Student: The target is the ribosome maturation factor RimP from Erysipelothrix sp.: MDQLDQIKAIVEPILLENGLRLYSMNWTKFQHMKALEISVITTEGVLDIDRIAQVSEPISEALDASELISFEYLLDIGSAGAERELAFDELDGALGKYVYVKFKNPLQGADSVYGDLVAVDESSMTIEYRVKQAKKRIQLDKEKVAKIRLAVKV

The starting design is a 93-residue minibinder: GEEYERYLEEFREEIKREGQVKVQKKMAKVPGSLREFRYLVRDVVDEVSGNPRYYEEVELRVFLMVLKGKIKSEEDIREAVRKIVEELEELEQ

Structure prediction before any mutation:
């Protein structure tokens, strides 16, 4: 079992108790010191900095007690951000959001689309986008989607 | 240079003195995460100088100011970056 898997097993229950879910976790570096980057999303309400700060102490204490990390490190807990990748089972919660969808193979000469997620069913999703002044919709089989993520509308 | 190594030693001492929870809480004030902090600093370095060799030292020095409670907003970061870049450019002339 790799060290990150053991750390995830400690961190995930603490996040769930606080209405958060682990999005990703990685070792990074800042100024020659290792940093444990923990990115989270909320399962309820608005994710703000105070909620993230509230989990820092219990996570730090649990990791210390586990002795899994023997070296000095920075604990970096933050929001997954406005561009996080979406799992297919969380698409219902993203209805109405602006997204980027990457296709496994090009469709109609394009390999991706940006638009609003306007419908989701068991096998497909529908993206609404603009071409000049007109709204267009494309229905995509989930099997043909390589990834979908939140996106920032510019 | 020699100033960078002094700041790096100070950084290690501040992290050791503060502890994980307090460092996290100070970062949460501005701009939240290390990734967001680094992007903001680098954006300002690019605006002022366009010279990426300053990234590492400027990130370190501004981060130390955050730990010491001298940064209370994004604008404080922008001003700190401008001042440090000006100092570094003067040293190279």

Where do they meet?

Tutor: The structures here are computed rather than measured, so read every effect on binding as a prediction. The binder's F11, L34, F37, R38 and F63 gather around target F30. Its Q20 and Q24 hydrogen-bond to the backbone of the target strand running from Y73 to I77, and its first and third helices reach target Q31.

Student: What does K29E + Y39E do to the binder?

Tutor: Predicted affinity rises, and this becomes the current lead. Neither old side chain has a steady target contact. In its loop, the new E29 just grazes target I49, while E39 in the second helix still has no partner. Binder Q20 gains a hydrogen bond to target Y73 and stops packing on L74. These small changes do not clearly explain the gain.

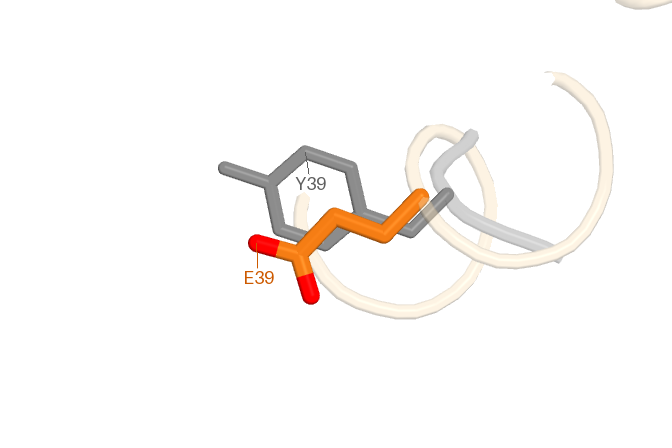
Y39E, with the old side chain gray and the new one orange; target residues, blue in close-ups, are too distant to appear here. Each close-up shows one of several predicted models, with close polar atoms joined by dashes; the text goes by what most predictions agree on, which may be fewer bonds.

Student: With those kept, what about K25L + L60A?

Tutor: Predicted affinity falls sharply. Loop residue 25 keeps target A53 and adds I49, and A60 in the third helix still meets target Q31. However, binder Q20 loses its hydrogen bond to target Y73. Alanine may also cover Q31 less well than leucine.

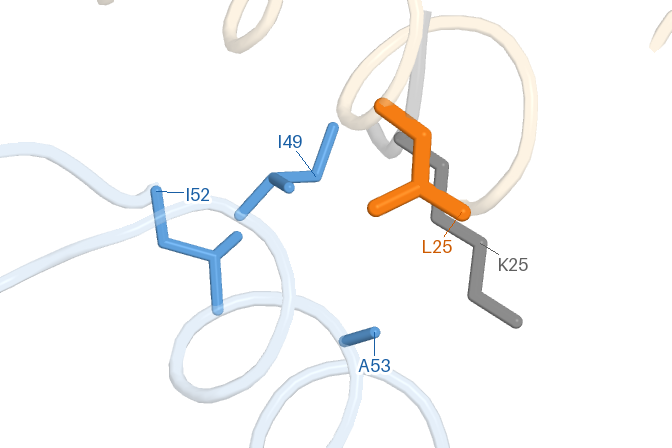
K25L beside target I49, I52 and A53.

Student: How does Q20P + Q24N compare?

Tutor: Predicted affinity is about level, so the current lead stays. Proline in the binder's strand gives up the hydrogen bond and packing with target Y73. The shorter amide of loop residue N24 bonds to target S56 and the backbone of L75 and I77, so the effects may cancel.

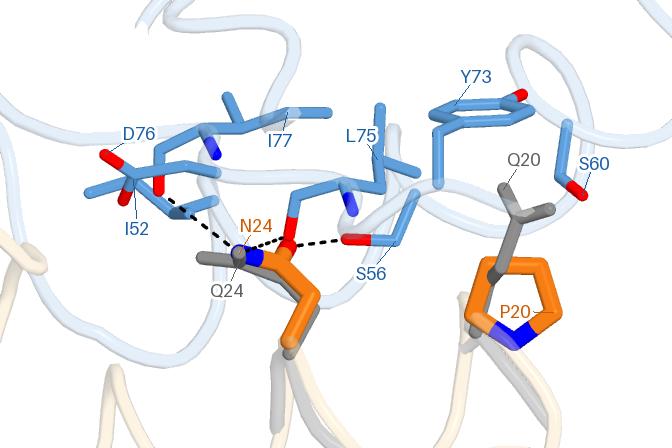
Q20P and Q24N with target S56, S60, Y73, L75 and I77.

Student: And Q20I + L34R?

Tutor: Predicted affinity is far lower, with no reliable pose to inspect. Isoleucine cannot make Q20's side-chain hydrogen bond. In the second helix, arginine brings a charge to where leucine rests against target F30 and D76. Either could be responsible.

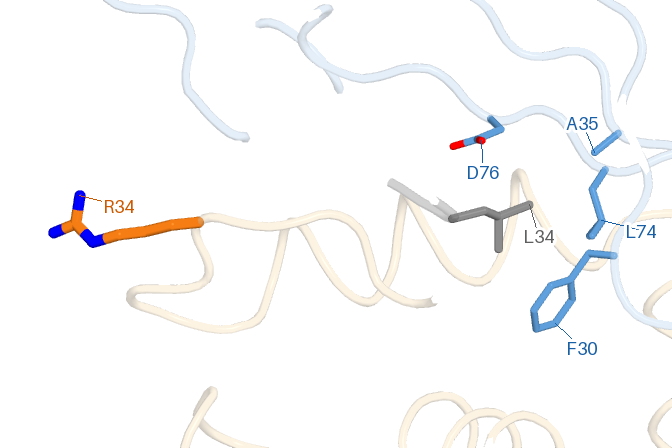
L34R laid onto the earlier pose, near target F30, L74 and D76.

Student: What happens with E29R + L34V?

Tutor: There is a large fall in predicted affinity. Binder R29 only brushes target I49, as E29 does. V34 keeps leucine's contacts with target F30 and D76, but binder Q20 loses target Y73. The shorter valine or the reversed charge may unsettle the fit.

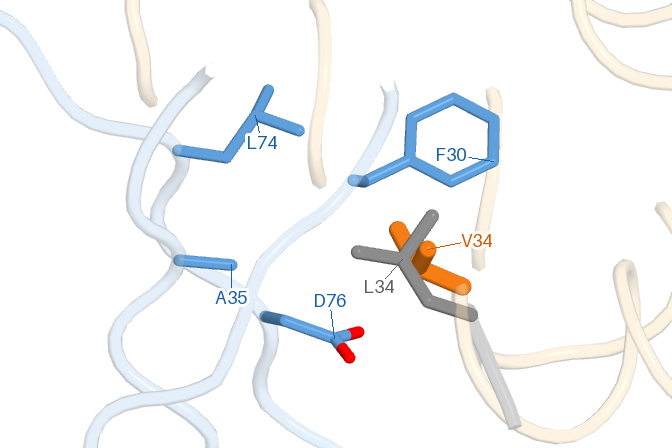
L34V among target F30, A35, L74 and D76.

Student: What about K16H + F37W?

Tutor: Predicted affinity falls steeply, and the binder's placement becomes uncertain. In the current lead, K16 in the first helix hardly reaches target E72, while F37 in the second lies against target F30. Tryptophan may be too bulky for that cluster.

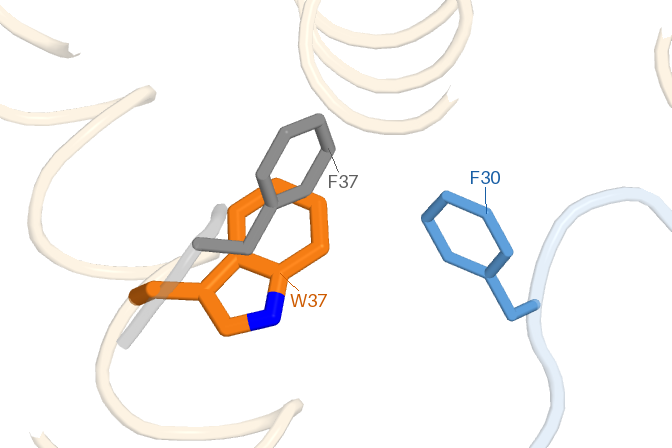
F37W next to target F30.

Student: Suppose the step is V23T + Q24R.

Tutor: Then predicted affinity is much lower. In the binder's loop, T23 skims target L74 as valine does. R24 lies against target S56 and L75 but lacks the hydrogen bond to the I77 backbone, and the binder shifts. That bond may help position the loop.

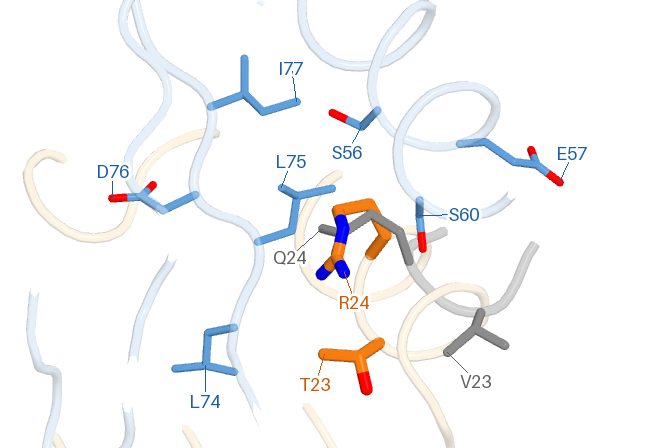
V23T and Q24R with target S56, L74, L75 and I77.

Student: How does Q24T + E59K fare?

Tutor: Predicted affinity falls a long way. Binder T24 still bonds to the backbone of target I77 but loses the packing on S56, D76 and I77, so the bond alone may not suffice. Residue 59 in the third helix stays marginal to target F30 and Q31, though its reversed charge could matter.

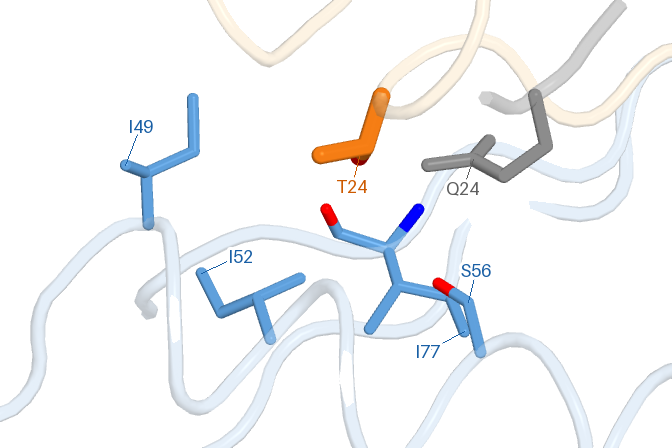
Q24T near target S56 and I77, with the old binder laid onto the new pose.

Student: What comes of F11L + R38G?

Tutor: A far lower predicted affinity. In the first helix, F11 packs against target F30, Q31 and M33, whereas leucine only grazes the latter two. G38 loses arginine's hydrogen bond to the backbone of the target's K29, and the pose moves. Both replacements remove bulk, and glycine may also loosen the second helix.

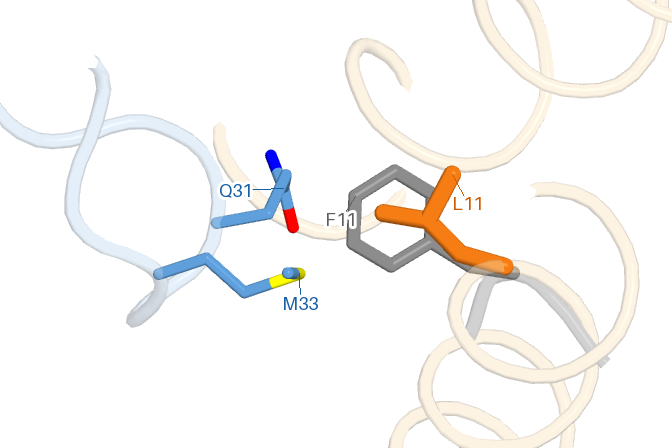
F11L near target Q31 and M33, with the old binder laid onto the new pose.

Student: And R12Y + L34V?

Tutor: Predicted affinity is lower. Where R12 in the first helix makes only glancing contact, tyrosine bonds to the backbone of target Q31 and H32 and leans on M33. V34 retains leucine's partners. The contacts do not explain the loss, although valine also appears in an earlier losing pair.

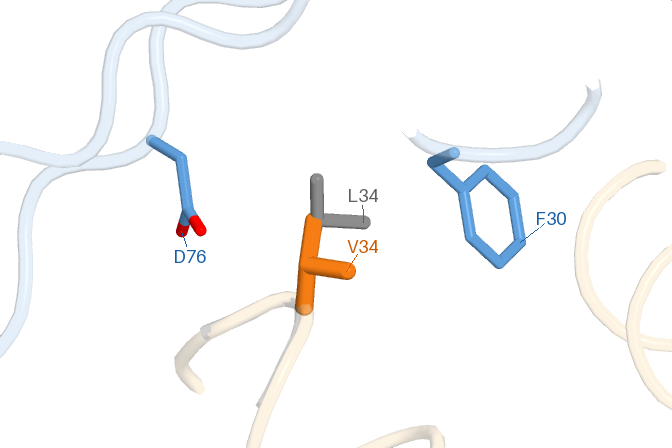
L34V by target F30 and D76, with the old binder laid onto the new pose.

Student: What does L34A + E59L give?

Tutor: Predicted affinity falls heavily, and no dependable pose emerges. Alanine is probably too small to cover target F30 as leucine does, but the loss of charge at binder position 59 cannot be separated from that.

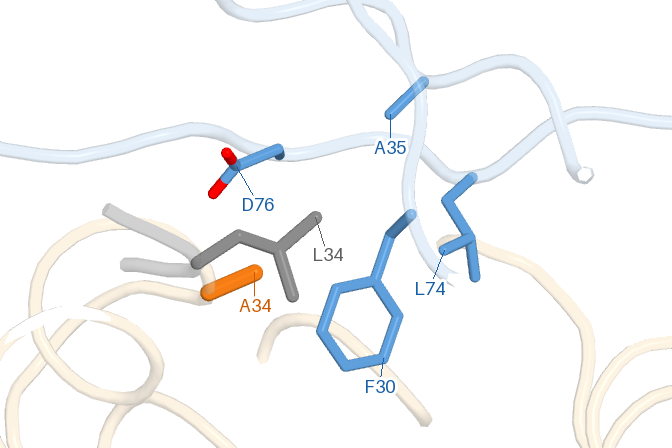
L34A laid onto the earlier pose, facing target F30, L74 and D76.

Student: How about Q20Y + E59N?

Tutor: Predicted affinity is far lower, and the new contacts cannot be read with confidence. Binder Q20 both packs and hydrogen-bonds with target Y73, and a large, rigid ring may not fit where that flexible amide does. E59N could contribute too.

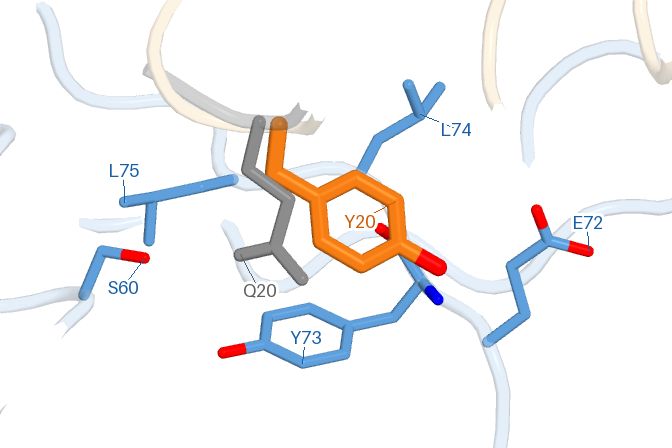
Q20Y laid onto the earlier pose, near target S60, Y73 and L75.

Student: What follows from E29K + R38Y?

Tutor: A steep fall in predicted affinity, without a trustworthy pose. E29K restores the starting lysine near target I49, while tyrosine may be unable to reproduce R38's bond to the backbone of the target's own K29. Which matters more is unclear.

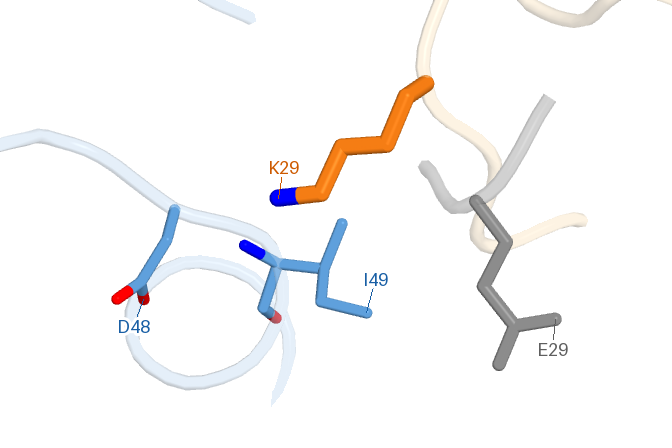
E29K laid onto the earlier pose, beside target D48 and I49.

Student: And R12E + L34Q?

Tutor: Predicted affinity is much lower, and the binding geometry is unresolved. Glutamine puts a polar group where leucine meets the ring of target F30. Binder E12 might also be repelled by target E72, which the arginine lightly touches.

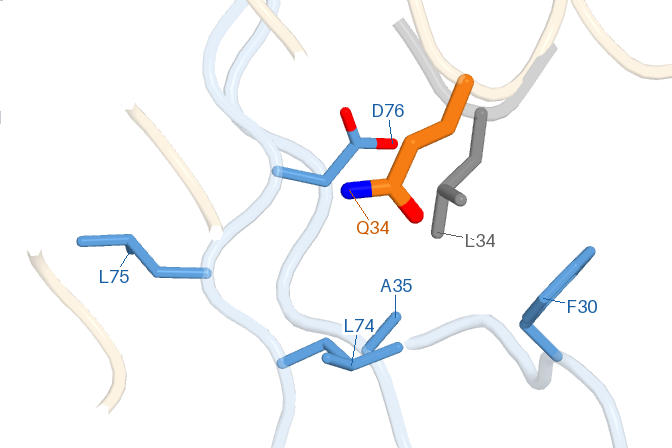
L34Q laid onto the earlier pose, with target F30, L74 and D76.

Student: What is the effect of F11N + Q20A?

Tutor: Predicted affinity falls greatly, leaving no convincing placement. The binder gives up both an aromatic ring against target F30 and M33 and an amide bonded to target Y73, plausibly weakening two parts of the interface at once.

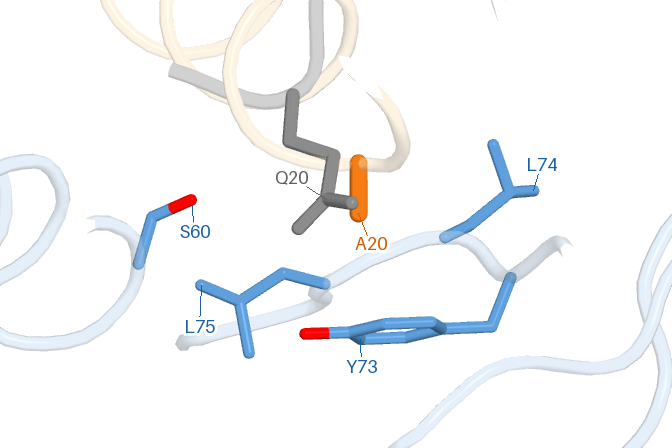
Q20A near target S60, Y73, L74 and L75.

Student: Where does L34I + E59Q land?

Tutor: Far lower in predicted affinity. Binder I34 keeps target F30 and D76 and adds L74, while Q59 remains peripheral. Yet the pose shifts, binder Q20 loses its bond to target Y73, and binder K25 and M27 leave target A53 and D76. Isoleucine branches closer to the backbone than leucine, so shape may matter as well as hydrophobicity.

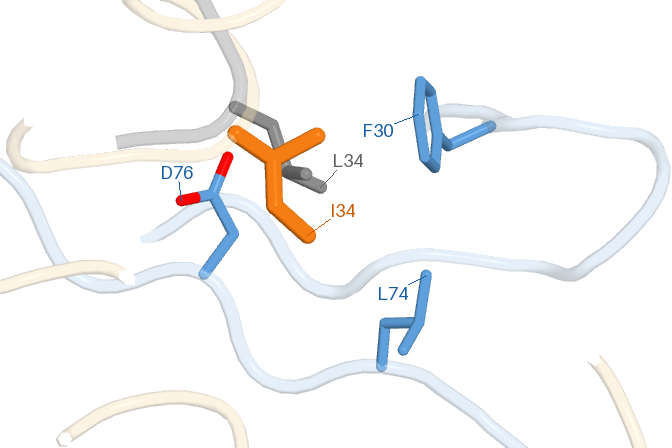
L34I with target F30, L74 and D76, the old binder laid onto the new pose.

Student: What about Q24E + L34M?

Tutor: Predicted affinity falls sharply, and the complex is too uncertain to interpret. Glutamate lacks the amide hydrogen that Q24 can donate to the backbone of target I77. Methionine is hydrophobic but more flexible than leucine, and may sit less snugly on target F30.

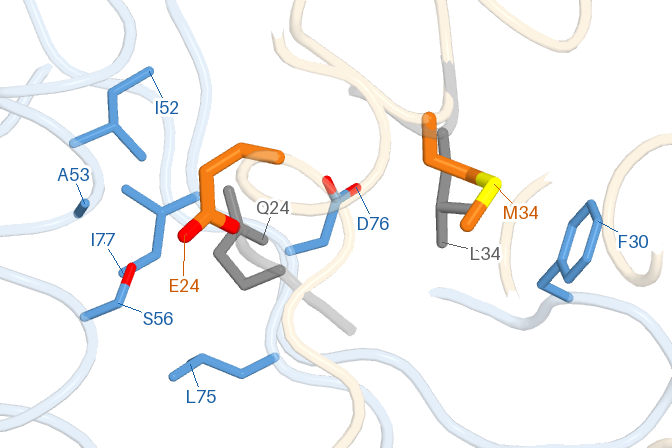
Q24E and L34M laid onto the earlier pose, with target F30, S56, D76 and I77.

Student: And Q24N + R53E?

Tutor: Predicted affinity is higher, making this the current lead. N24 keeps the backbone hydrogen bond and packing at target I77 while letting go of S56 and D76. Position 53, in the third helix, has no steady target contact before or after. Binder G19 gains a backbone hydrogen bond with target Y73, and binder F11 and I15 add target L74 and E72, respectively, though some other packing is lost. The shorter amide may let the binder settle along the target strand, but neither replacement is tested alone.

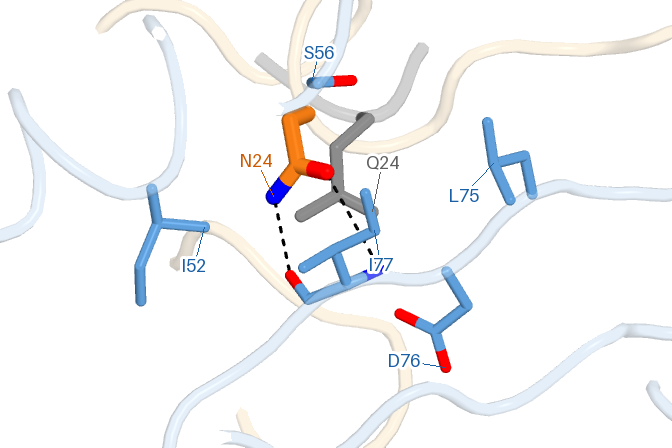
Q24N beside target S56, L75, D76 and I77.

Student: Which design is best overall?

Tutor: The one carrying Q24N + K29E + Y39E + R53E. Its predicted affinity is far higher than the starting design's, and its interface is modeled with confidence. Its sequence is: GEEYERYLEEFREEIKREGQVKVNKKMAEVPGSLREFRELVRDVVDEVSGNPEYYEEVELRVFLMVLKGKIKSEEDIREAVRKIVEELEELEQ

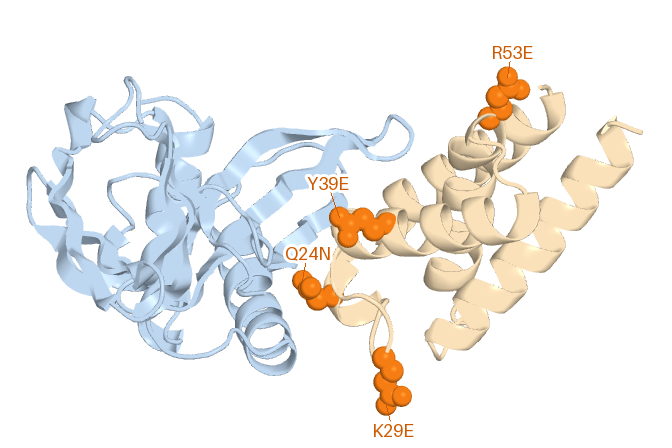
The final complex, with the target pale blue, the binder pale orange and side chains that differ from the start as orange spheres.

Student: So what does this target want from a binder?

Tutor: The predictions favor a hydrophobic cluster around target F30, made of binder F11, L34, F37 and F63. Leucine looks best at 34, since every step replacing it lowers predicted affinity, although each also carries another replacement.

They also favor pairing with the target strand. The backbones of binder G19, V21 and V23 bond to target Y73 and L75, and a neutral amide at binder position 24 reaches the backbone of target I77. Glutamine at 20 bonds to target S60, D64 and Y73, though proline is tolerated there alongside N24.

Glutamates at binder positions 29, 39 and 53, at or beyond the interface's edge, accompany the gains for reasons the contacts leave open. The paired results argue against shrinking F11, enlarging F37, putting isoleucine, tyrosine or alanine at 20, and placing a charge at 24 or 34.